# Designing an antibody Fv against a Brevibacterium nucleotidyl transferase domain protein

The target is a polymerase nucleotidyl transferase domain-containing protein from Brevibacterium, possibly a single domain of it: MRSEAESEMLRLVRSHASELIDSLAELGGRDISVFGSVARGEDGPDSDVDLLVDLDESVGLFRLLEMRAVAEQILGRKVDVIPRRDLKAEVLEAALLDEYRL

The starting Fv, numbered sequentially along each chain, is: VH: QVQLQQPGAELVKPGASVKLSCKASGYTFTDYAMNWVKQRPGQGLEWIGNVFVRTLIINYNEKFKNKATLTVDTSSSTAYMQLSSLTSDDSAFYYCVRSDDDTLAYWGQGTLVTVSA VL: EIVMTQAAPSVPVTPGESVSISCRSSKSLLYGDGYTYLNWFLQRPGQSPQLLIYRVSNRDSGVPDRFSGSGSETAFTLRTSRVEAEDVGVYYCMQTVDFPFTFGSGTKLELK

All structures here are computer models, and every effect on binding is predicted from them rather than measured.

## The light-chain loops and the outskirts of the site

What does VL Y31F, in CDR-L1, do to binding? Predicted affinity is lower than for the starting design, which remains the parent, the best design so far and the base for each step. Tyr31 rests against target Leu61, Leu64 and Leu65, and phenylalanine keeps those same partners. The missing hydroxyl seems to matter, although the contacts do not show why.

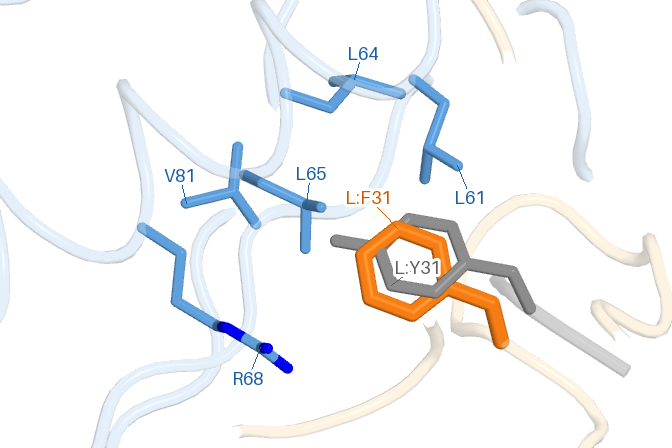
VL Y31F near target Leu61, Leu64, Leu65 and Arg68, with the old side chain gray, the new one orange and the target's residues blue. These views use one predicted model apiece and draw its polar contacts as dashes; the description keeps to bonds found in a majority of the models.

How does the opposite exchange, VL F99Y in CDR-L3, fare? It is predicted to boost binding, and the variant becomes the parent. Either ring only grazes target Leu65 and Arg68. Elsewhere, VH Thr55 loses its backbone hydrogen bond to target Glu66, VL Tyr31 its contact with target Leu64, and VL Asp98 its salt bridge to target Arg68. A hydroxyl may suit this partly polar edge, but the contacts leave the gain unexplained.

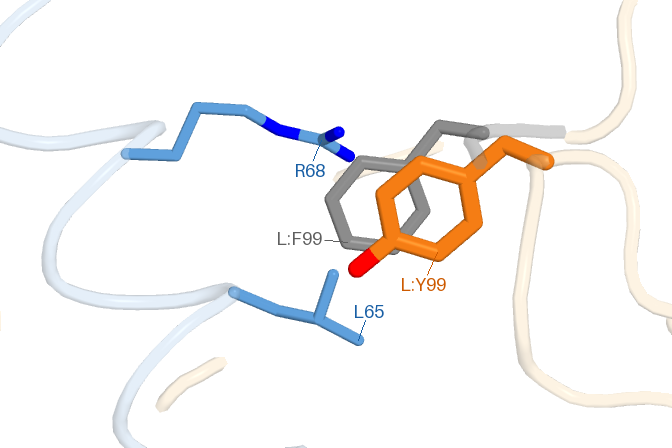
VL F99Y beside target Leu65 and Arg68.

What follows from lengthening an acidic side chain in CDR-H1 with VH D31E? Predicted affinity is about the same, so the parent stays. Aspartate and glutamate both make only glancing contact with target Arg63. Their charge complements arginine, but the extra carbon does not produce a salt bridge.

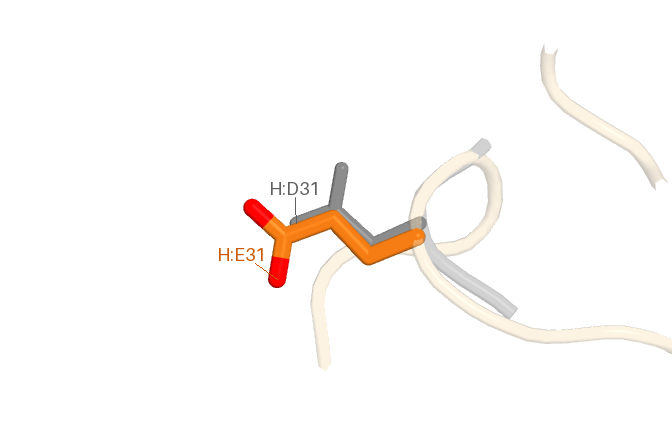
VH D31E, with no target residue close enough to be drawn.

And if VL D60Q removes a charge from CDR-L2? Predicted binding hardly changes, and the mutation is set aside. Neither residue has a steady contact with the target, which probably explains the indifference. Elsewhere in the model, VL Asp33 comes close to the similarly charged target Asp86, with no evident net cost.

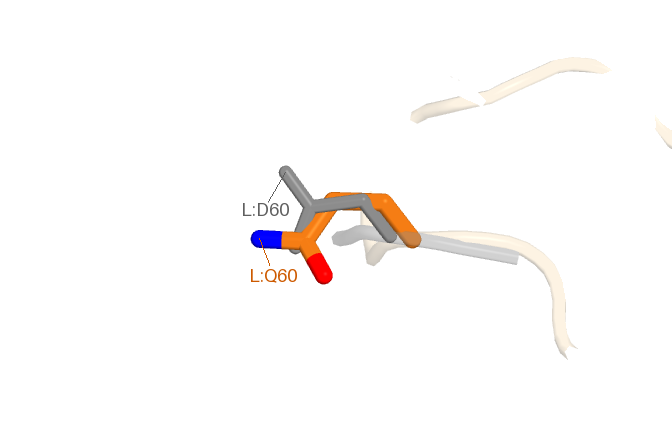
VL D60Q, with no target residue within drawing range.

## CDR-H3 and the neighbouring light-chain loops

What happens when VH S99L puts a larger, nonpolar side chain in CDR-H3? Predicted affinity decreases sharply, and the parent is kept. Ser99 lies against target Phe62, whereas the leucine variant cannot be placed reliably on the target. Leucine is ordinarily a good partner for an aromatic ring, so the likely problem is a lack of room.

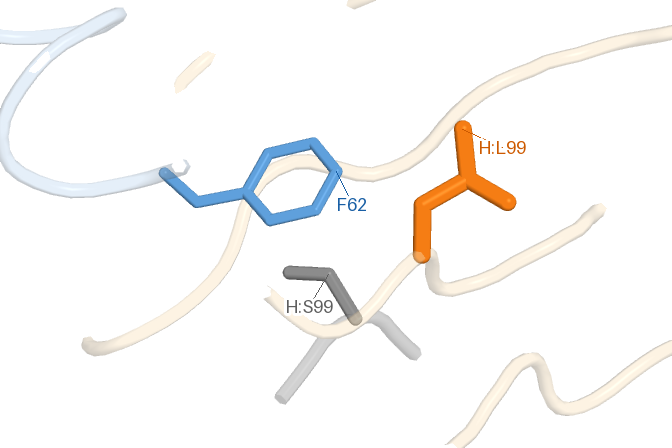
VH S99L next to target Phe62.

How does the complex respond to VH D102G, further along the same loop? This mutation is predicted to diminish binding greatly and is discarded. Asp102 only brushes target Leu61 and Phe62, yet with glycine the model finds no dependable binding arrangement. Glycine removes the side chain and frees the backbone, which could unsettle a loop whose preceding residue, VH Asp101, hydrogen-bonds to the target's main chain.

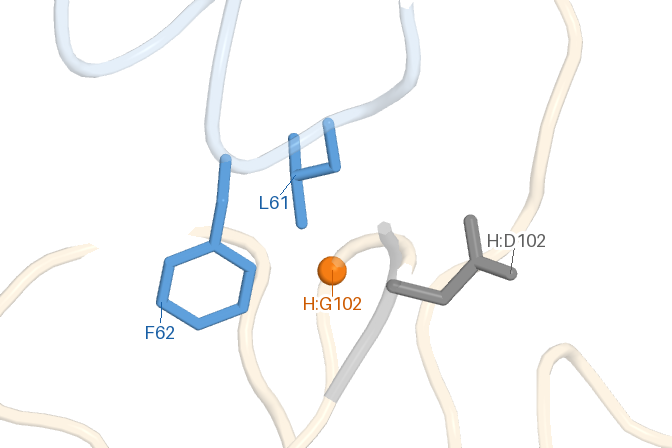
VH D102G laid onto the parent's pose, with target Leu61 and Phe62.

What about a long, charged side chain in CDR-H3, through VH S99R? Predicted affinity is far lower, so serine stays. Its snug contact with target Phe62 gives way to a complex the model cannot settle on. Leucine and arginine differ in chemistry but are both much larger than serine, which points to size as the shared difficulty.

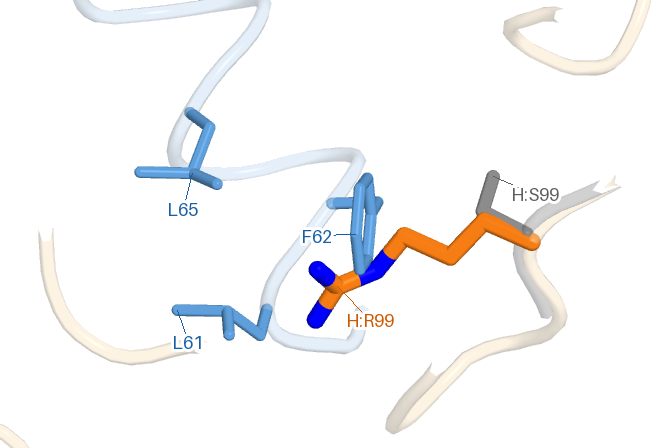
VH S99R superimposed on the parent's pose, with target Leu61, Phe62 and Leu65.

What does one added carbon do in VL V97L, in CDR-L3? Predicted affinity decreases steeply, and the parent is unchanged. Val97 has no lasting contact with the target, but the leucine variant yields no trustworthy complex. The contacts cannot account for this. Possibly valine, which branches next to the backbone, helps shape the loop that presents VL Phe101 to target Phe62 and Leu65.

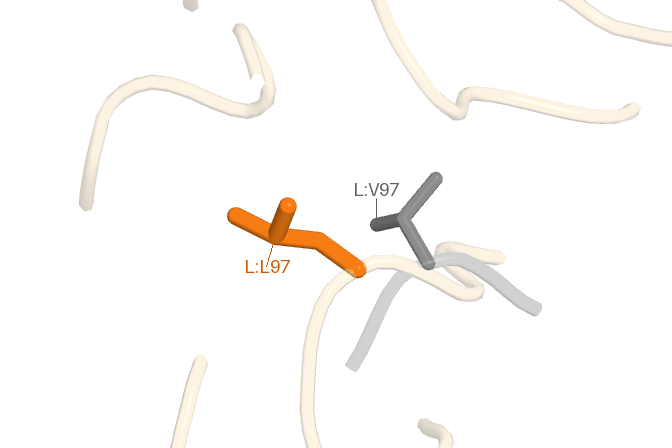
VL V97L, with no target residue near enough to show.

How does VL G32L, which adds a side chain to CDR-L1, turn out? Predicted affinity increases, and this variant, which also carries VL Tyr99, is the new parent. Gly32 merely skims target Ile82, Pro83 and Asp86. Leucine settles against Asp80 and Ile82 on a target strand, probably covering surface that glycine leaves open. VH Ile57 also gains a contact with target Gln73.

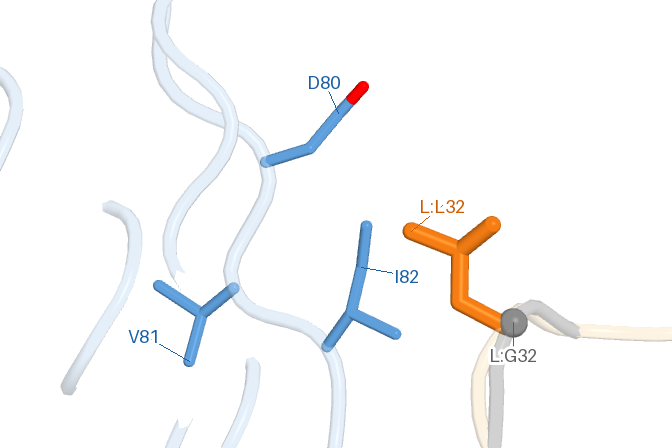
VL G32L alongside target Asp80, Val81 and Ile82.

What comes of an aromatic ring in CDR-H3, with VH D101Y? Predicted affinity is essentially unchanged, and the mutation is not retained. Like aspartate, tyrosine forms backbone-to-backbone hydrogen bonds with target Leu61 and Phe62. These bonds do not involve the side chain, so they can survive a substantial swap, but the ring adds no steady contact of its own.

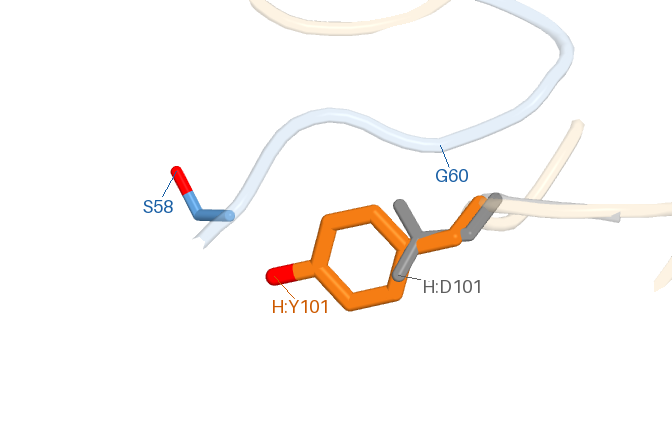
VH D101Y near target Ser58 and Gly60.

What if the adjacent aspartate becomes an amide, in VH D102N? Predicted binding stays about level, leaving the parent in place. Asparagine touches target Leu61 and Phe62 as lightly as aspartate does, though VH Asp101 loses its backbone hydrogen bond to target Phe62. Together with the glycine result, this suggests that VH position 102 needs a side chain of roughly this shape more than a negative charge.

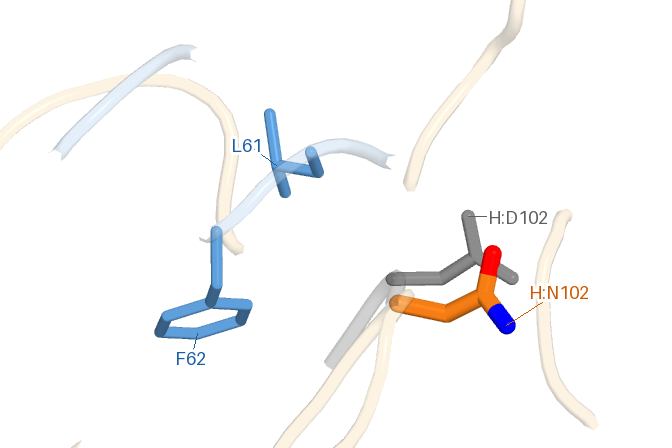
VH D102N beside target Leu61 and Phe62.

## CDR-H2 and the loops around target Leu61 and Phe62

What is the effect of VH V53T, which trades a methyl for a hydroxyl in CDR-H2? Predicted affinity barely moves, so valine is kept. The two residues are similar in shape, and neither engages the target steadily. Nearby, VH Thr55 regains its backbone hydrogen bond to target Glu66, a reminder that an added bond need not bring a predicted benefit.

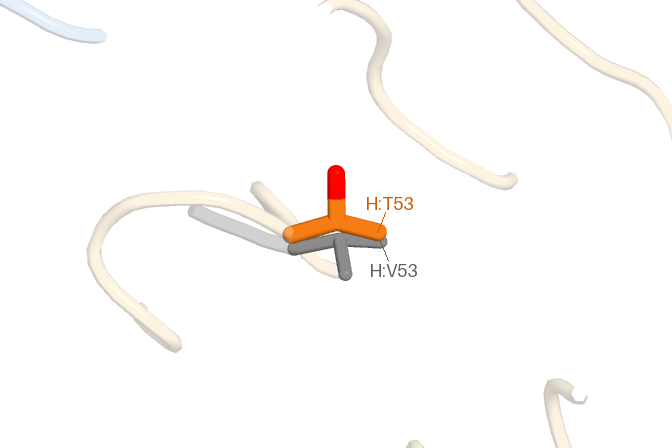
VH V53T, with no target residue close enough to appear.

How does a histidine fare in CDR-H3, as VH D101H? Predicted affinity is comparable to the parent's, and the mutation is left behind. Histidine preserves the main-chain hydrogen bonds to target Leu61 and Phe62, and VH Thr55 again recovers its backbone bond to target Glu66. As with tyrosine, the position accepts a ring without finding it a new partner.

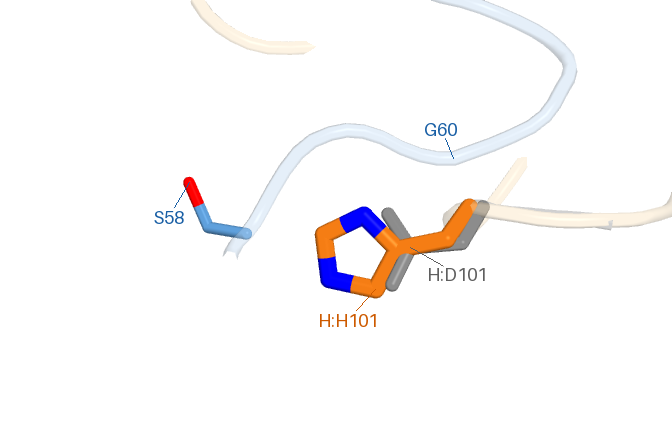
VH D101H near target Ser58 and Gly60.

What happens when VL Y37T shortens a side chain in CDR-L1? The change is predicted to diminish binding severely, so tyrosine remains. Tyr37 presses against target Leu61, and the threonine variant has no reliable placement on the target. Threonine still offers a hydroxyl, but probably lacks the reach and broad face needed to cover that leucine.

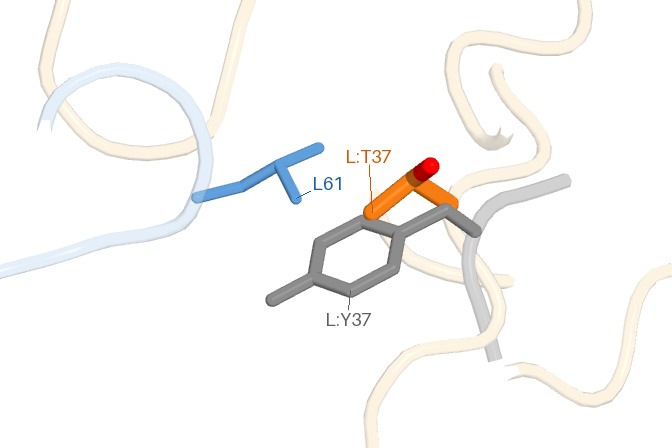
VL Y37T next to target Leu61.

And when VH F52V puts a compact, nonpolar residue in CDR-H2? Predicted affinity is much lower, and the parent stands. Phe52 spans target Phe62, Leu65 and Glu66 along a helix, while with valine the binding geometry becomes uncertain. Being hydrophobic is apparently not enough here, perhaps because valine is too short to cover the same surface.

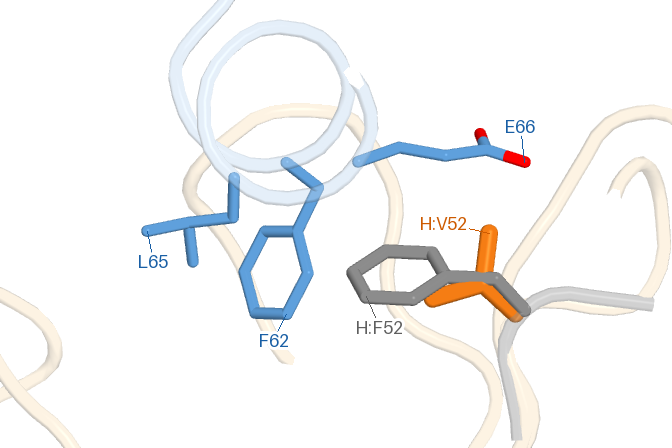
VH F52V placed on the parent's pose, with target Phe62, Leu65 and Glu66.

What does removing a CDR-H2 side chain with VH R54G do? Predicted affinity shows little change, and arginine stays. Arg54 sits close to target Arg63, pairing two positive charges, whereas glycine makes no steady contact. Either that repulsion is mild, or relieving it is offset by something else, such as a looser loop.

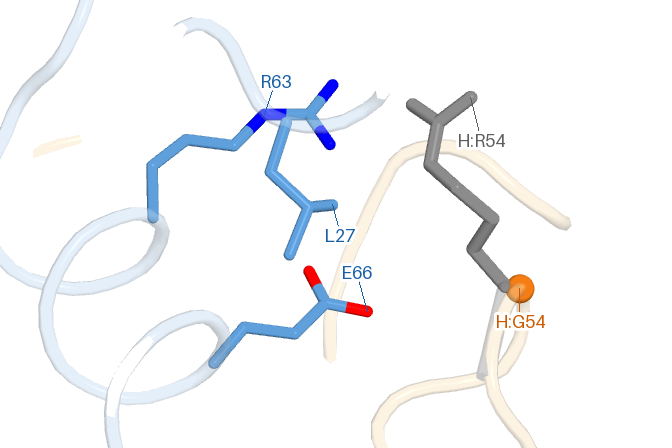
VH R54G with target Leu27, Arg63 and Glu66.

What results from reversing a charge in CDR-H3 with VH D101R? Predicted affinity is higher, and the variant takes over as the parent. Arginine keeps aspartate's backbone hydrogen bonds to target Leu61 and Phe62, adds a hydrogen bond to the backbone of target Val59, and lies against target Gly60. VH Asp102 also gains a hydrogen bond to the backbone of target Leu61.

These additions seem to outweigh arginine's closeness to the positively charged target Arg85. Since tyrosine and histidine bring no predicted gain, the benefit probably comes from arginine's reach and hydrogen bonding rather than from simply removing the acid.

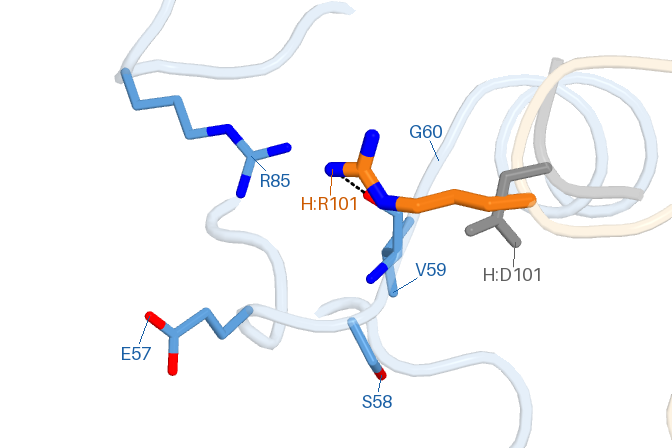
VH D101R with target Glu57, Ser58, Val59, Gly60 and Arg85.

How does arginine do in CDR-H2, as VH F52R? Predicted affinity decreases dramatically, and the mutation is dropped. Phenylalanine's contacts with target Phe62, Leu65 and Glu66 give way to a complex that cannot be modelled with confidence. Arginine could in principle pair with Glu66, but the rest of this patch is nonpolar. Both this result and the valine one suggest a preference for a broad, uncharged ring.

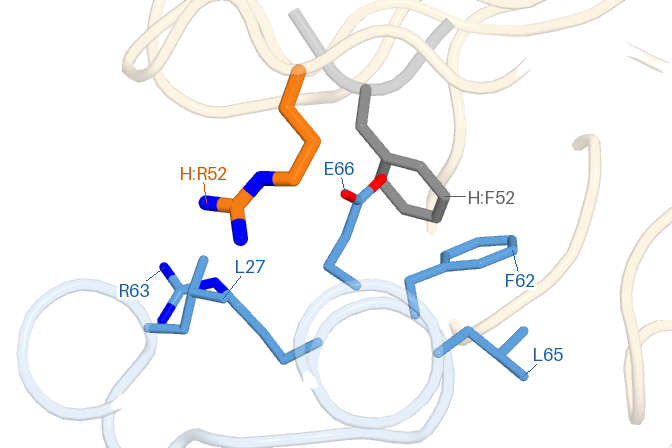
VH F52R among target Leu27, Phe62, Arg63, Leu65 and Glu66.

## What this target wants from a binder

The best design overall carries VL F99Y, VL G32L and VH D101R. Its predicted affinity is far higher than the starting design's, and its interface is modelled with confidence.

Its sequence is: VH: QVQLQQPGAELVKPGASVKLSCKASGYTFTDYAMNWVKQRPGQGLEWIGNVFVRTLIINYNEKFKNKATLTVDTSSSTAYMQLSSLTSDDSAFYYCVRSDRDTLAYWGQGTLVTVSA VL: EIVMTQAAPSVPVTPGESVSISCRSSKSLLYLDGYTYLNWFLQRPGQSPQLLIYRVSNRDSGVPDRFSGSGSETAFTLRTSRVEAEDVGVYYCMQTVDYPFTFGSGTKLELK

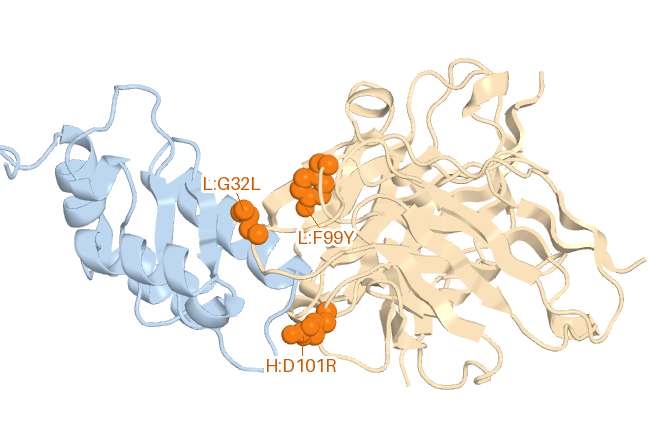
The whole final complex, with the target pale blue, the binder pale orange and the side chains that differ from the start as orange spheres.

The predictions favor aromatic cover for the target's hydrophobic helix face. VH Phe52 and VL Phe101 meet target Phe62 and Leu65, while VL Tyr31 and Tyr37 meet target Leu61. VH position 99 appears to need a small residue such as serine against target Phe62. Further along the helix, VH Thr55 hydrogen-bonds to target Glu66, and VH Ile57 contacts target Ala69, Val70 and Gln73, though neither VH position is varied here, nor is VL Phe101.

Where that helix begins, the models favor hydrogen bonds to the target's backbone, from Val59 to Phe62. Arginine does best at VH position 101, supported by aspartate at 102, where asparagine is also tolerated in an earlier parent. At the edges, the predictions prefer tyrosine at VL position 99 and leucine at VL position 32, which in the final model leans on target Asp80.

They argue against shrinking VL Tyr37 or VH Phe52, putting a charge in place of the latter, enlarging VH Ser99 or removing the hydroxyl of VL Tyr31. Glycine at VH position 102 and leucine at VL position 97 are also best avoided: a residue with little or no direct contact can still matter greatly to predicted binding.